A binder for this site on a RelE/StbE family mRNA interferase toxin from Verrucomicrobiota had to satisfy several kinds of chemistry at once. Across a patch of strands, loops and helix, hydrophobic side chains lay among arginines, an aspartate and exposed backbone groups. Covering the nonpolar surface is favorable, but each polar group stripped of water needs a new partner.

Target sequence: MLIDLSKRFRTRIRAFPKSRRREIARVIDAVRDGFGAPHLHSGLGIRRLQGNYFACRAGLKLRLVFRARAGVLYFITAGNHDEVEAFMKSL

Starting antibody Fv: VH: DVQLKQSGPGLVQPSQSLSITCTVSGFSLSDYVVHWVRQSPGKGLEWLGVIMPEGRKAYNAAFISRLTISKDNSKSQVFFKMNSLQANDTGIYYCGRVNPEEVIAYWGQGTSVTVSS VL: DIQMTQTTSSLSASLGDRVTISCRASQDIYGELNWYQQKPDGTVKLLIYYTNKLQSGVPSRFSGSGSGTDYSLTISNLEQEDIATYFCQQFLVFPATFGGGTKLEIK

Computed backbone of the complex, before any changes:
């Protein structure tokens, strides 16, 4: 899988401390390596939201939203439960 | 109009290399993904690899040891090179450009390749 | 790798018929399923992407459906120009994989 980060995603994660950004990067790498193997999705915190949109957890309250298509994981935004829900409704 | 025109040899000796040039028009290679797909009697349609607008590449694991995809944006050319061809590499090789939804939509005319046994 | 199966390798039908071509994935592909038409001369054309979205310039008599592992292409009001081989393709993950094809012939 290849990883792409949207401008919105880059903007959202830039507001986090450096240590938190490193944790997010580790989560992204783990999702890259395990996505597409359904038996690994629950262990990685991967959940389908709708269509080809997914979320994974990056800590207790933070979720990363990505789209999966054509071998590419496109990370679109990051937020808490309510922010993710609002983003999905805006689609 | 979007066009992908393919060149390259039709007959290849065993263990030789295959080189195909996909020359594009109607779009910029700096904006669009290009894929390579082949069709063979033994395995049907197979995805071989991809080159991204910015130059990142991905290959089918079955071909990664002998396949190189590259491009020259200024010449509007994508290059496909595969080494160590064998008889089961006989088939039709295609380049293809994606639509806005990242799905292969515009196909080259195909390059028929025969590896003599 | 995700395996794609088209159990019907060939079909014969009459002009004006409604034809359905089936495709099954070895695992859930979350709707990342495309349909291609290959004419006898080798020309390949995208018909349907993301299960049911019609590619620009494709006649509306083509439609797609399905979810999970089971997908289908329907051709209503079959026309002479529809003589071709039809391939499904998943492209959720690398490598993209194709079904074996269904050759459509007109009686």
């Amino acid at each position: 899988m290849l990883i792409d980060l949207s401008k919105r995603f880059r903007t959202r994660i830039r507001a986090f401390p450096k240590s938190r950004r490193r944790e997010i990067a580790r989560v992204i790498d783990a999702v890259r390596d395990g996505f597409g193997a359904p038996h690994l999705h629950s262990g990685l915190g991967i959940r389908r939201l709708q269509g080809n949109y997914f979320a994974c957890r990056a800590g207790l309250k933070l979720r990363l939203v990505f789209r999966a298509r054509a071998g590419v994981l496109y990370f679109i935004t990051a937020g808490n439960h309510d922010e993710v829900e609002a983003f999905m409704k805006s689609l | 109009d979007v066009q992908l025109k393919q060149s390259g040899p039709g007959l290849v000796q065993p263990s030789q290399s295959l080189s195909i040039t996909c020359t594009v028009s109607g779009f910029s290679l700096s904006d669009y993904v290009v894929h390579w797909v082949r069709q063979s009697p033994g395995k049907g349609l197979e995805w071989l690899g991809v080159i991204m607008p910015e130059g990142r590449k991905a290959y089918n694991a079955a071909f990664i040891s002998r396949l190189t995809i590259s491009k020259d944006n200024s010449k509007s050319q994508v290059f496909f090179k595969m080494n160590s061809l064998q008889a089961n590499d006989t088939g039709i090789y295609y380049c293809g450009r994606v639509n806005p939804e990242e799905v292969i939509a515009y196909w080259g005319q195909g390059t028929s390749v025969t590896v003599s046994s | 790798d995700i395996q794609m199966t088209q159990t019907t390798s060939s079909l014969s039908a009459s002009l004006g018929d409604r034809v359905t071509i089936s495709c099954r994935a070895s695992q859930d592909i979350y709707g990342e399923l495309n349909w291609y038409q290959q004419k006898p001369d080798g020309t390949v054309k995208l018909l349907i992407y993301y299960t049911n979205k019609l590619q620009s310039g494709v006649p509306s008599r083509f439609s797609g459906s399905g979810s999970g592992t089971d997908y289908s292409l329907t051709i209503s009001n079959l026309e002479q120009e529809d003589i071709a081989t039809y391939f499904c393709q998943q492209f959720l993950v690398f490598p993209a994989t194709f079904g074996g094809g269904t050759k459509l012939e007109i009686k």

Binder residues carry the prefix HC (heavy chain) or LC (light chain), and residues without one belong to the target. Numbering runs sequentially along each chain. All structures and binding effects were computed, and none was observed in an experiment. Each mutation was made in the best design so far, the incumbent, and compared with it.

## Trial 1: HC R56Y

HC Arg56, in CDR-H2, formed a salt bridge with target Asp4 and a hydrogen bond to the backbone of Ile3. With tyrosine there, the design ranked far lower. No reliable pose emerged, but a neutral ring probably could not replace the charge pairing with this target strand.

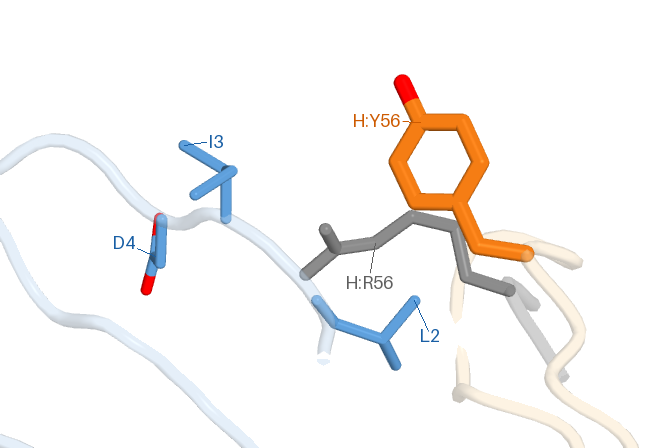
HC R56Y is shown with the old side chain in gray, the new one in orange, and target Leu2, Ile3 and Asp4 in blue. Only one of the repeated predictions is pictured each time, with dashes for its possible hydrogen bonds; some don't hold up in repeat predictions, and the text doesn't count them.

## Trial 2: LC Y30L

Leucine replaced LC Tyr30, a CDR-L1 residue that rested against target Arg48 and Phe54. The variant was predicted to bind much more weakly. Its placement was uncertain, though a branched side chain may be a poor substitute for a ring beside flat guanidinium and phenyl groups.

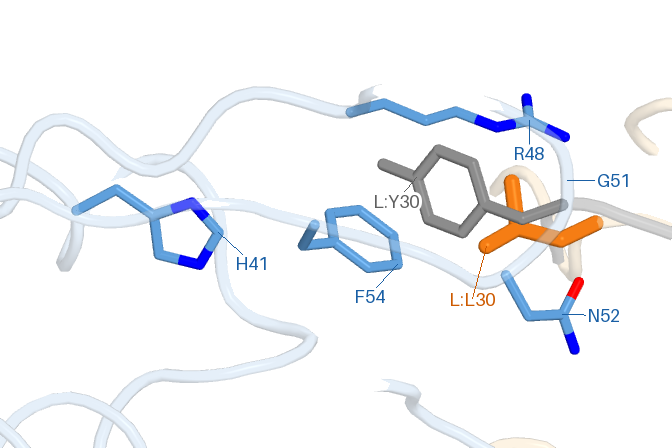
LC Y30L is shown near target Arg48, Asn52 and Phe54.

## Trial 3: HC R56A

This mutation cut HC Arg56, the partner of Ile3 and Asp4, back to alanine. It was expected to hurt badly. The complex could not be modelled with confidence, and a methyl group presumably supplied neither polar interaction.

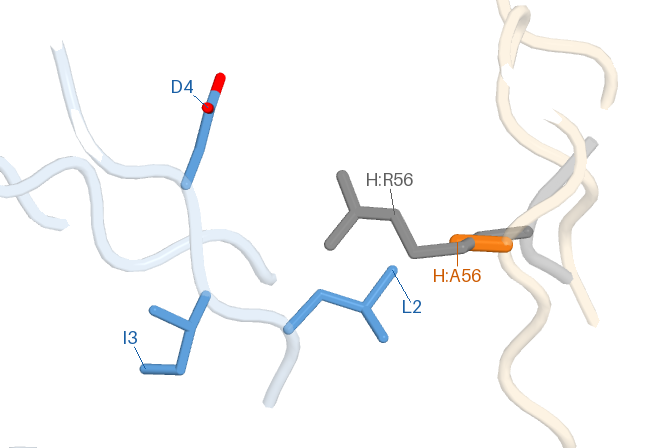
HC R56A appears beside target Leu2, Ile3 and Asp4.

## Trial 4: HC R56S

Serine, small but polar, was next to replace HC Arg56 opposite Ile3 and Asp4. The design ranked far below the incumbent and had no dependable pose. A hydroxyl can donate a hydrogen bond, but this one was uncharged and probably too far from the strand.

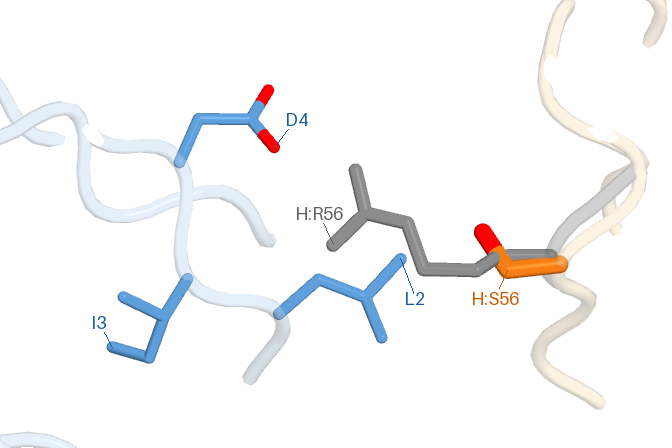
HC R56S is laid onto the earlier design's pose, with target Leu2, Ile3 and Asp4.

## Trial 5: HC R56K

Lysine kept the positive charge with which HC Arg56 met Asp4 while bonding to Ile3. Predicted binding was much weaker, and the geometry was unresolved. Charge alone therefore seemed insufficient: arginine's broad guanidinium may engage a carboxylate and a backbone carbonyl together in a way that a single amine cannot.

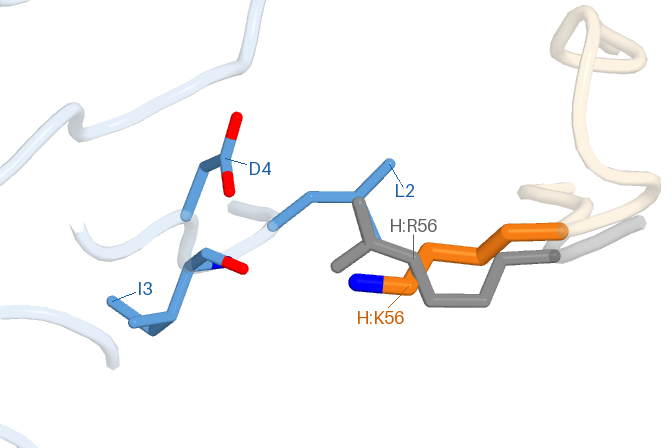
HC R56K is drawn with target Leu2, Ile3 and Asp4.

## Trial 6: LC E32G

LC Glu32 in CDR-L1 hydrogen-bonded to Asn52 and lay against Arg69 in a salt bridge. Its mutation to glycine was expected to hurt. No trustworthy structure resulted, but the loss of both polar links, perhaps with added loop flexibility, was a plausible cause.

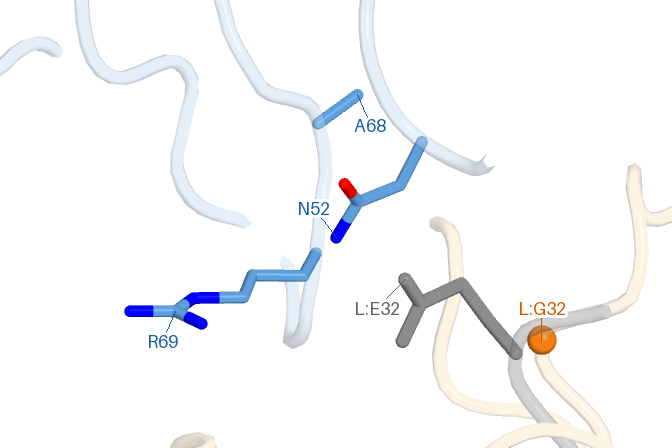
LC E32G is shown with target Asn52, Ala68 and Arg69.

## Trial 7: LC F91T

Threonine replaced LC Phe91 in CDR-L3, which touched Ala70 and shared a backbone-to-backbone hydrogen bond with it. The variant ranked much lower, with no settled binding mode. Threonine has the same backbone groups, so the large side chain may have helped to position the loop.

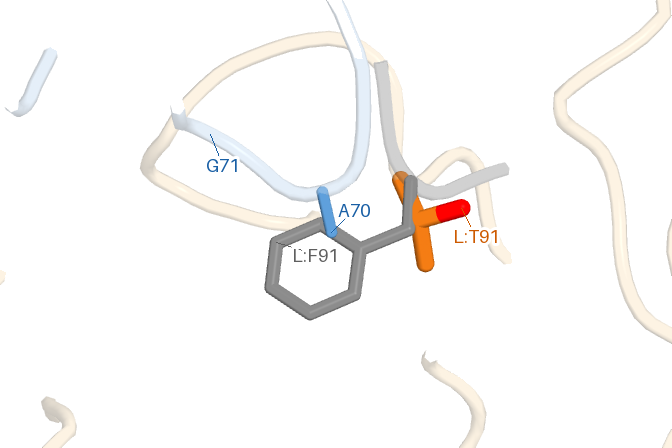
LC F91T appears next to target Ala70 and Gly71.

## Trial 8: LC Y30R

LC Tyr30, the ring against Arg48 and Phe54, became arginine. This design was predicted to bind far more weakly. Its contacts could not be assigned reliably, but it had lost the aromatic ring and may also have been repelled by Arg48.

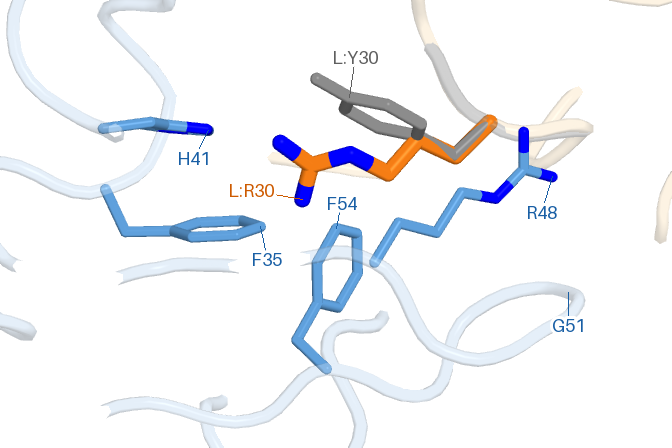
LC Y30R is overlaid on the earlier design's pose, near target His41, Arg48 and Phe54.

## Trial 9: HC E101S

HC Glu101 in CDR-H3 held Arg69 through a salt bridge and a backbone hydrogen bond. Changing it to serine was expected to help, and the variant became the incumbent.

HC Ser101 made no lasting contact with the target, so its own interactions did not explain the gain. HC Glu102 and LC Glu32 also bordered Arg69, and removing one of three nearby carboxylates may have eased repulsion or the cost of shedding water. A modelled salt bridge need not be a net benefit.

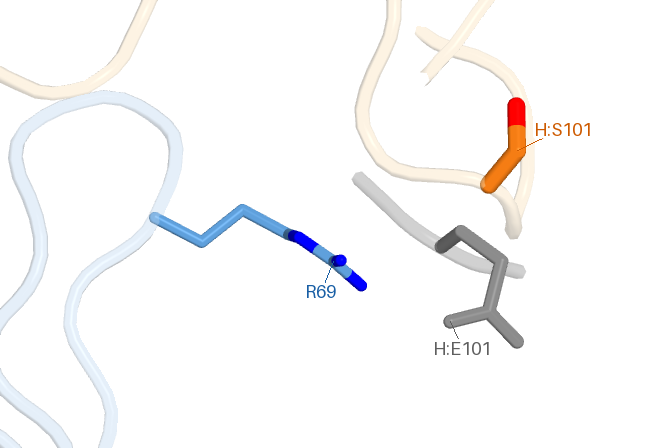
HC E101S is shown with target Arg69.

## Trial 10: HC R56K

In the new incumbent, HC Arg56 still engaged Ile3 and Asp4, and lysine was tried again. The design ranked far lower and lacked a credible pose. The apparent need for guanidinium had persisted through the change in CDR-H3.

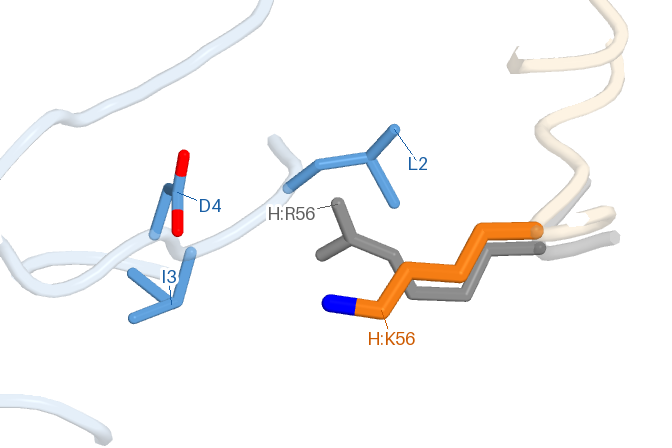
HC R56K is seen alongside target Leu2, Ile3 and Asp4.

## Trial 11: LC Y50L

LC Tyr50 in CDR-L2 had first contacted Gly51 and Asn52, but now leaned on Arg69 and hydrogen-bonded to it. With leucine there, the design ranked about level with the incumbent, and tyrosine was retained. LC Leu50 still touched Arg69 without the hydrogen bond, while HC Glu102 lost a salt bridge to Arg67. Those polar links apparently added little net benefit.

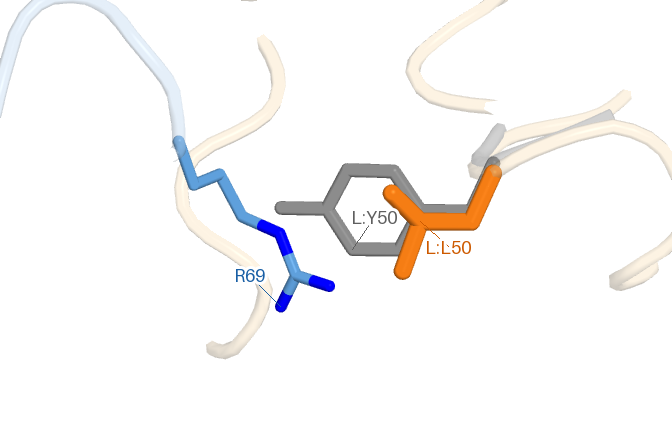
LC Y50L is drawn beside target Arg69.

## Trial 12: LC F91L

Leucine took the place of LC Phe91 against Ala70. The variant was predicted to bind more weakly. Both the packing and the backbone hydrogen bond survived, and LC Phe94 gained contact with Ala70, but LC Glu32 lost its hydrogen bond to Asn52. Together with the threonine result, this suggested that the phenyl ring supported the arrangement of neighboring residues.

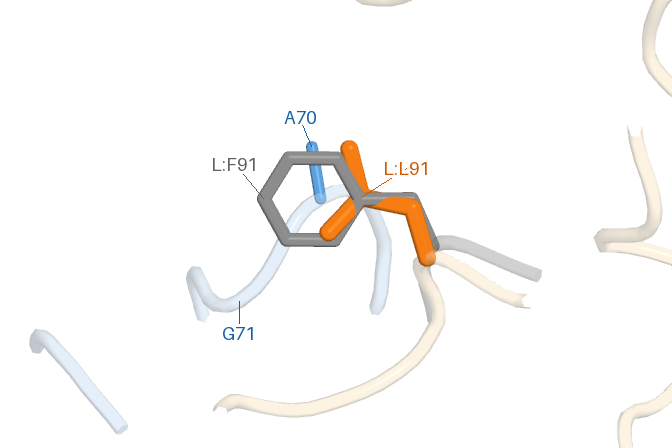
LC F91L is shown with target Ala70 and Gly71.

## Trial 13: LC Y30L

Leucine again replaced LC Tyr30 against Arg48 and Phe54, now with HC Ser101 present. The mutation was expected to hurt severely. LC Leu30 reached both residues and Asn52 as well, while LC Gln27 lost its packing against Pro38. Touching the same partners apparently did not reproduce the fit of a flat ring.

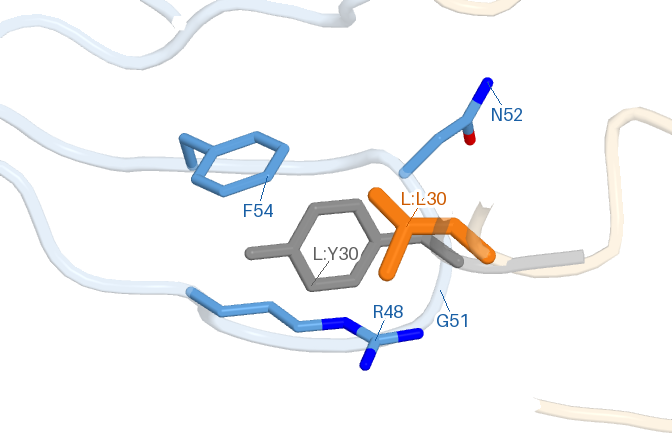
LC Y30L appears among target Arg48, Gly51, Asn52 and Phe54.

## Trial 14: LC V93I

LC Val93 in CDR-L3, which sat against Met1 and Phe35, was lengthened to isoleucine. The design ranked higher and took over as incumbent. LC Ile93 kept both contacts and also reached Gly36. The extra carbon probably filled spare room while preserving valine's beta-branched shape.

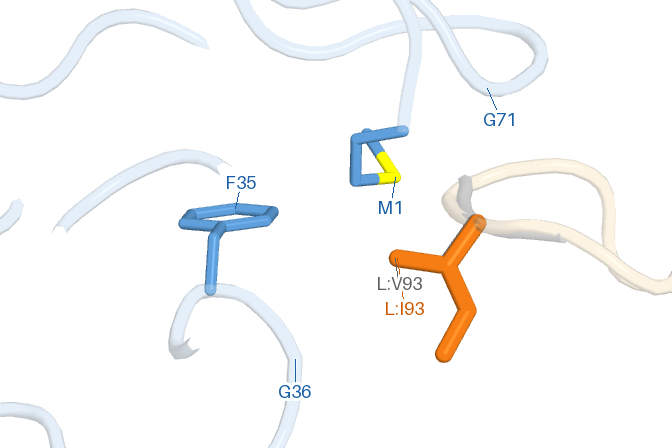
LC V93I is shown near target Met1, Phe35 and Gly36.

## Trial 15: LC L92T

LC Leu92 in CDR-L3 nestled against Phe35 and Ala68, its backbone hydrogen-bonded to that of Gly71. With threonine substituted, predicted binding was far weaker. No convincing pose was found, but a shorter, more polar side chain likely covered this hydrophobic patch poorly.

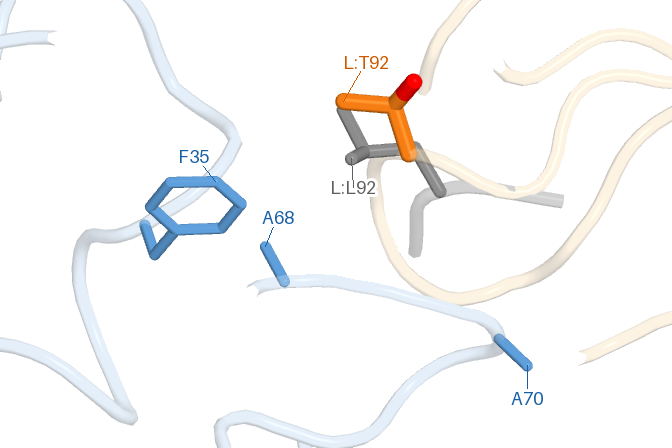
LC L92T is placed on the earlier design's pose, with target Phe35, Ala68 and Ala70.

## Trial 16: HC P53K

HC Pro53 in CDR-H2, which had no consistent contact with the target, became lysine. The variant was predicted to bind more tightly and was adopted as the incumbent. HC Lys53 had no stable target partner either, leaving the gain unexplained by contacts. Removing proline's constraint might have let the loop carrying HC Arg56 settle better.

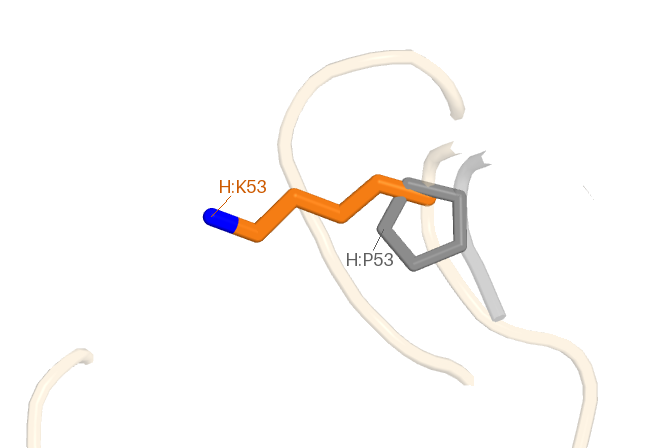
HC P53K is shown with no target residue close enough to be drawn.

## Trial 17: LC Y30W

Tryptophan put a larger ring system where LC Tyr30 met Arg48 and Phe54. The design ranked lower. LC Trp30 kept both partners, but LC Glu32 lost its hydrogen bond and packing with Asn52. An aromatic face probably limited the penalty relative to leucine or arginine, while the added bulk may have disturbed its neighbor.

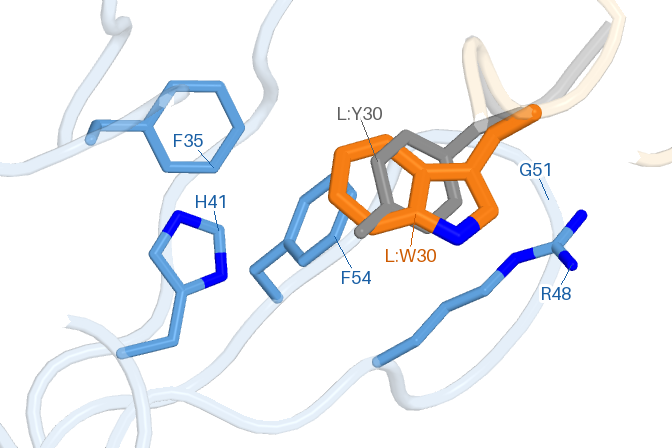
LC Y30W is drawn near target Phe35, Arg48 and Phe54.

## The resulting design and what the site favored

The best design carried HC E101S, LC V93I and HC P53K. It ranked far higher than the starting Fv, and its interface was predicted with confidence.

Final sequence: VH: DVQLKQSGPGLVQPSQSLSITCTVSGFSLSDYVVHWVRQSPGKGLEWLGVIMKEGRKAYNAAFISRLTISKDNSKSQVFFKMNSLQANDTGIYYCGRVNPSEVIAYWGQGTSVTVSS VL: DIQMTQTTSSLSASLGDRVTISCRASQDIYGELNWYQQKPDGTVKLLIYYTNKLQSGVPSRFSGSGSGTDYSLTISNLEQEDIATYFCQQFLIFPATFGGGTKLEIK

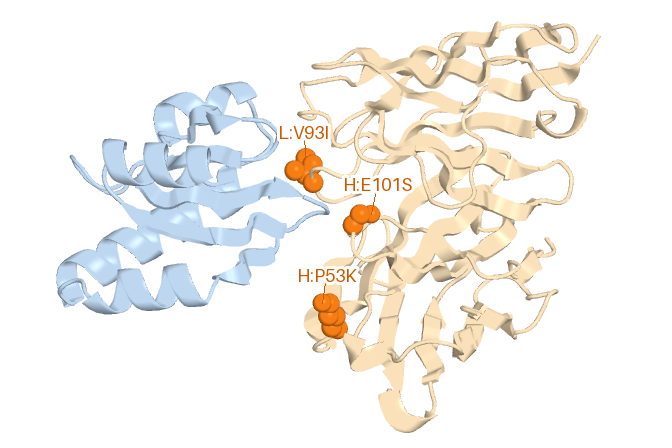
The whole final complex is shown with the target in pale blue, the binder in pale orange, and the side chains changed by HC P53K, HC E101S and LC V93I as orange spheres.

The predictions favored two polar anchors: HC Arg56 against target Ile3 and Asp4, and LC Glu32 against Asn52 and Arg69. They also favored a ring of tyrosine's size at LC position 30, facing Arg48 and Phe54. In CDR-L3 they preferred substantial hydrophobic side chains, with LC Phe91, LC Leu92 and LC Ile93 covering the surface around Ala70, Ala68, Phe35 and Met1 while the loop's backbone bonded to Ala70 and Gly71. HC Met52 and LC Phe94 both lay against Leu2, although neither was varied.

Serine was preferred to glutamate at HC position 101, and lysine to proline at HC position 53, without steady target contact in either case. LC position 50 tolerated leucine. The changes to avoid, by these predictions, were replacing HC Arg56 even with lysine, removing the LC Glu32 side chain, giving up the rings at LC positions 30 and 91, enlarging LC Tyr30, and putting a small polar residue in place of LC Leu92.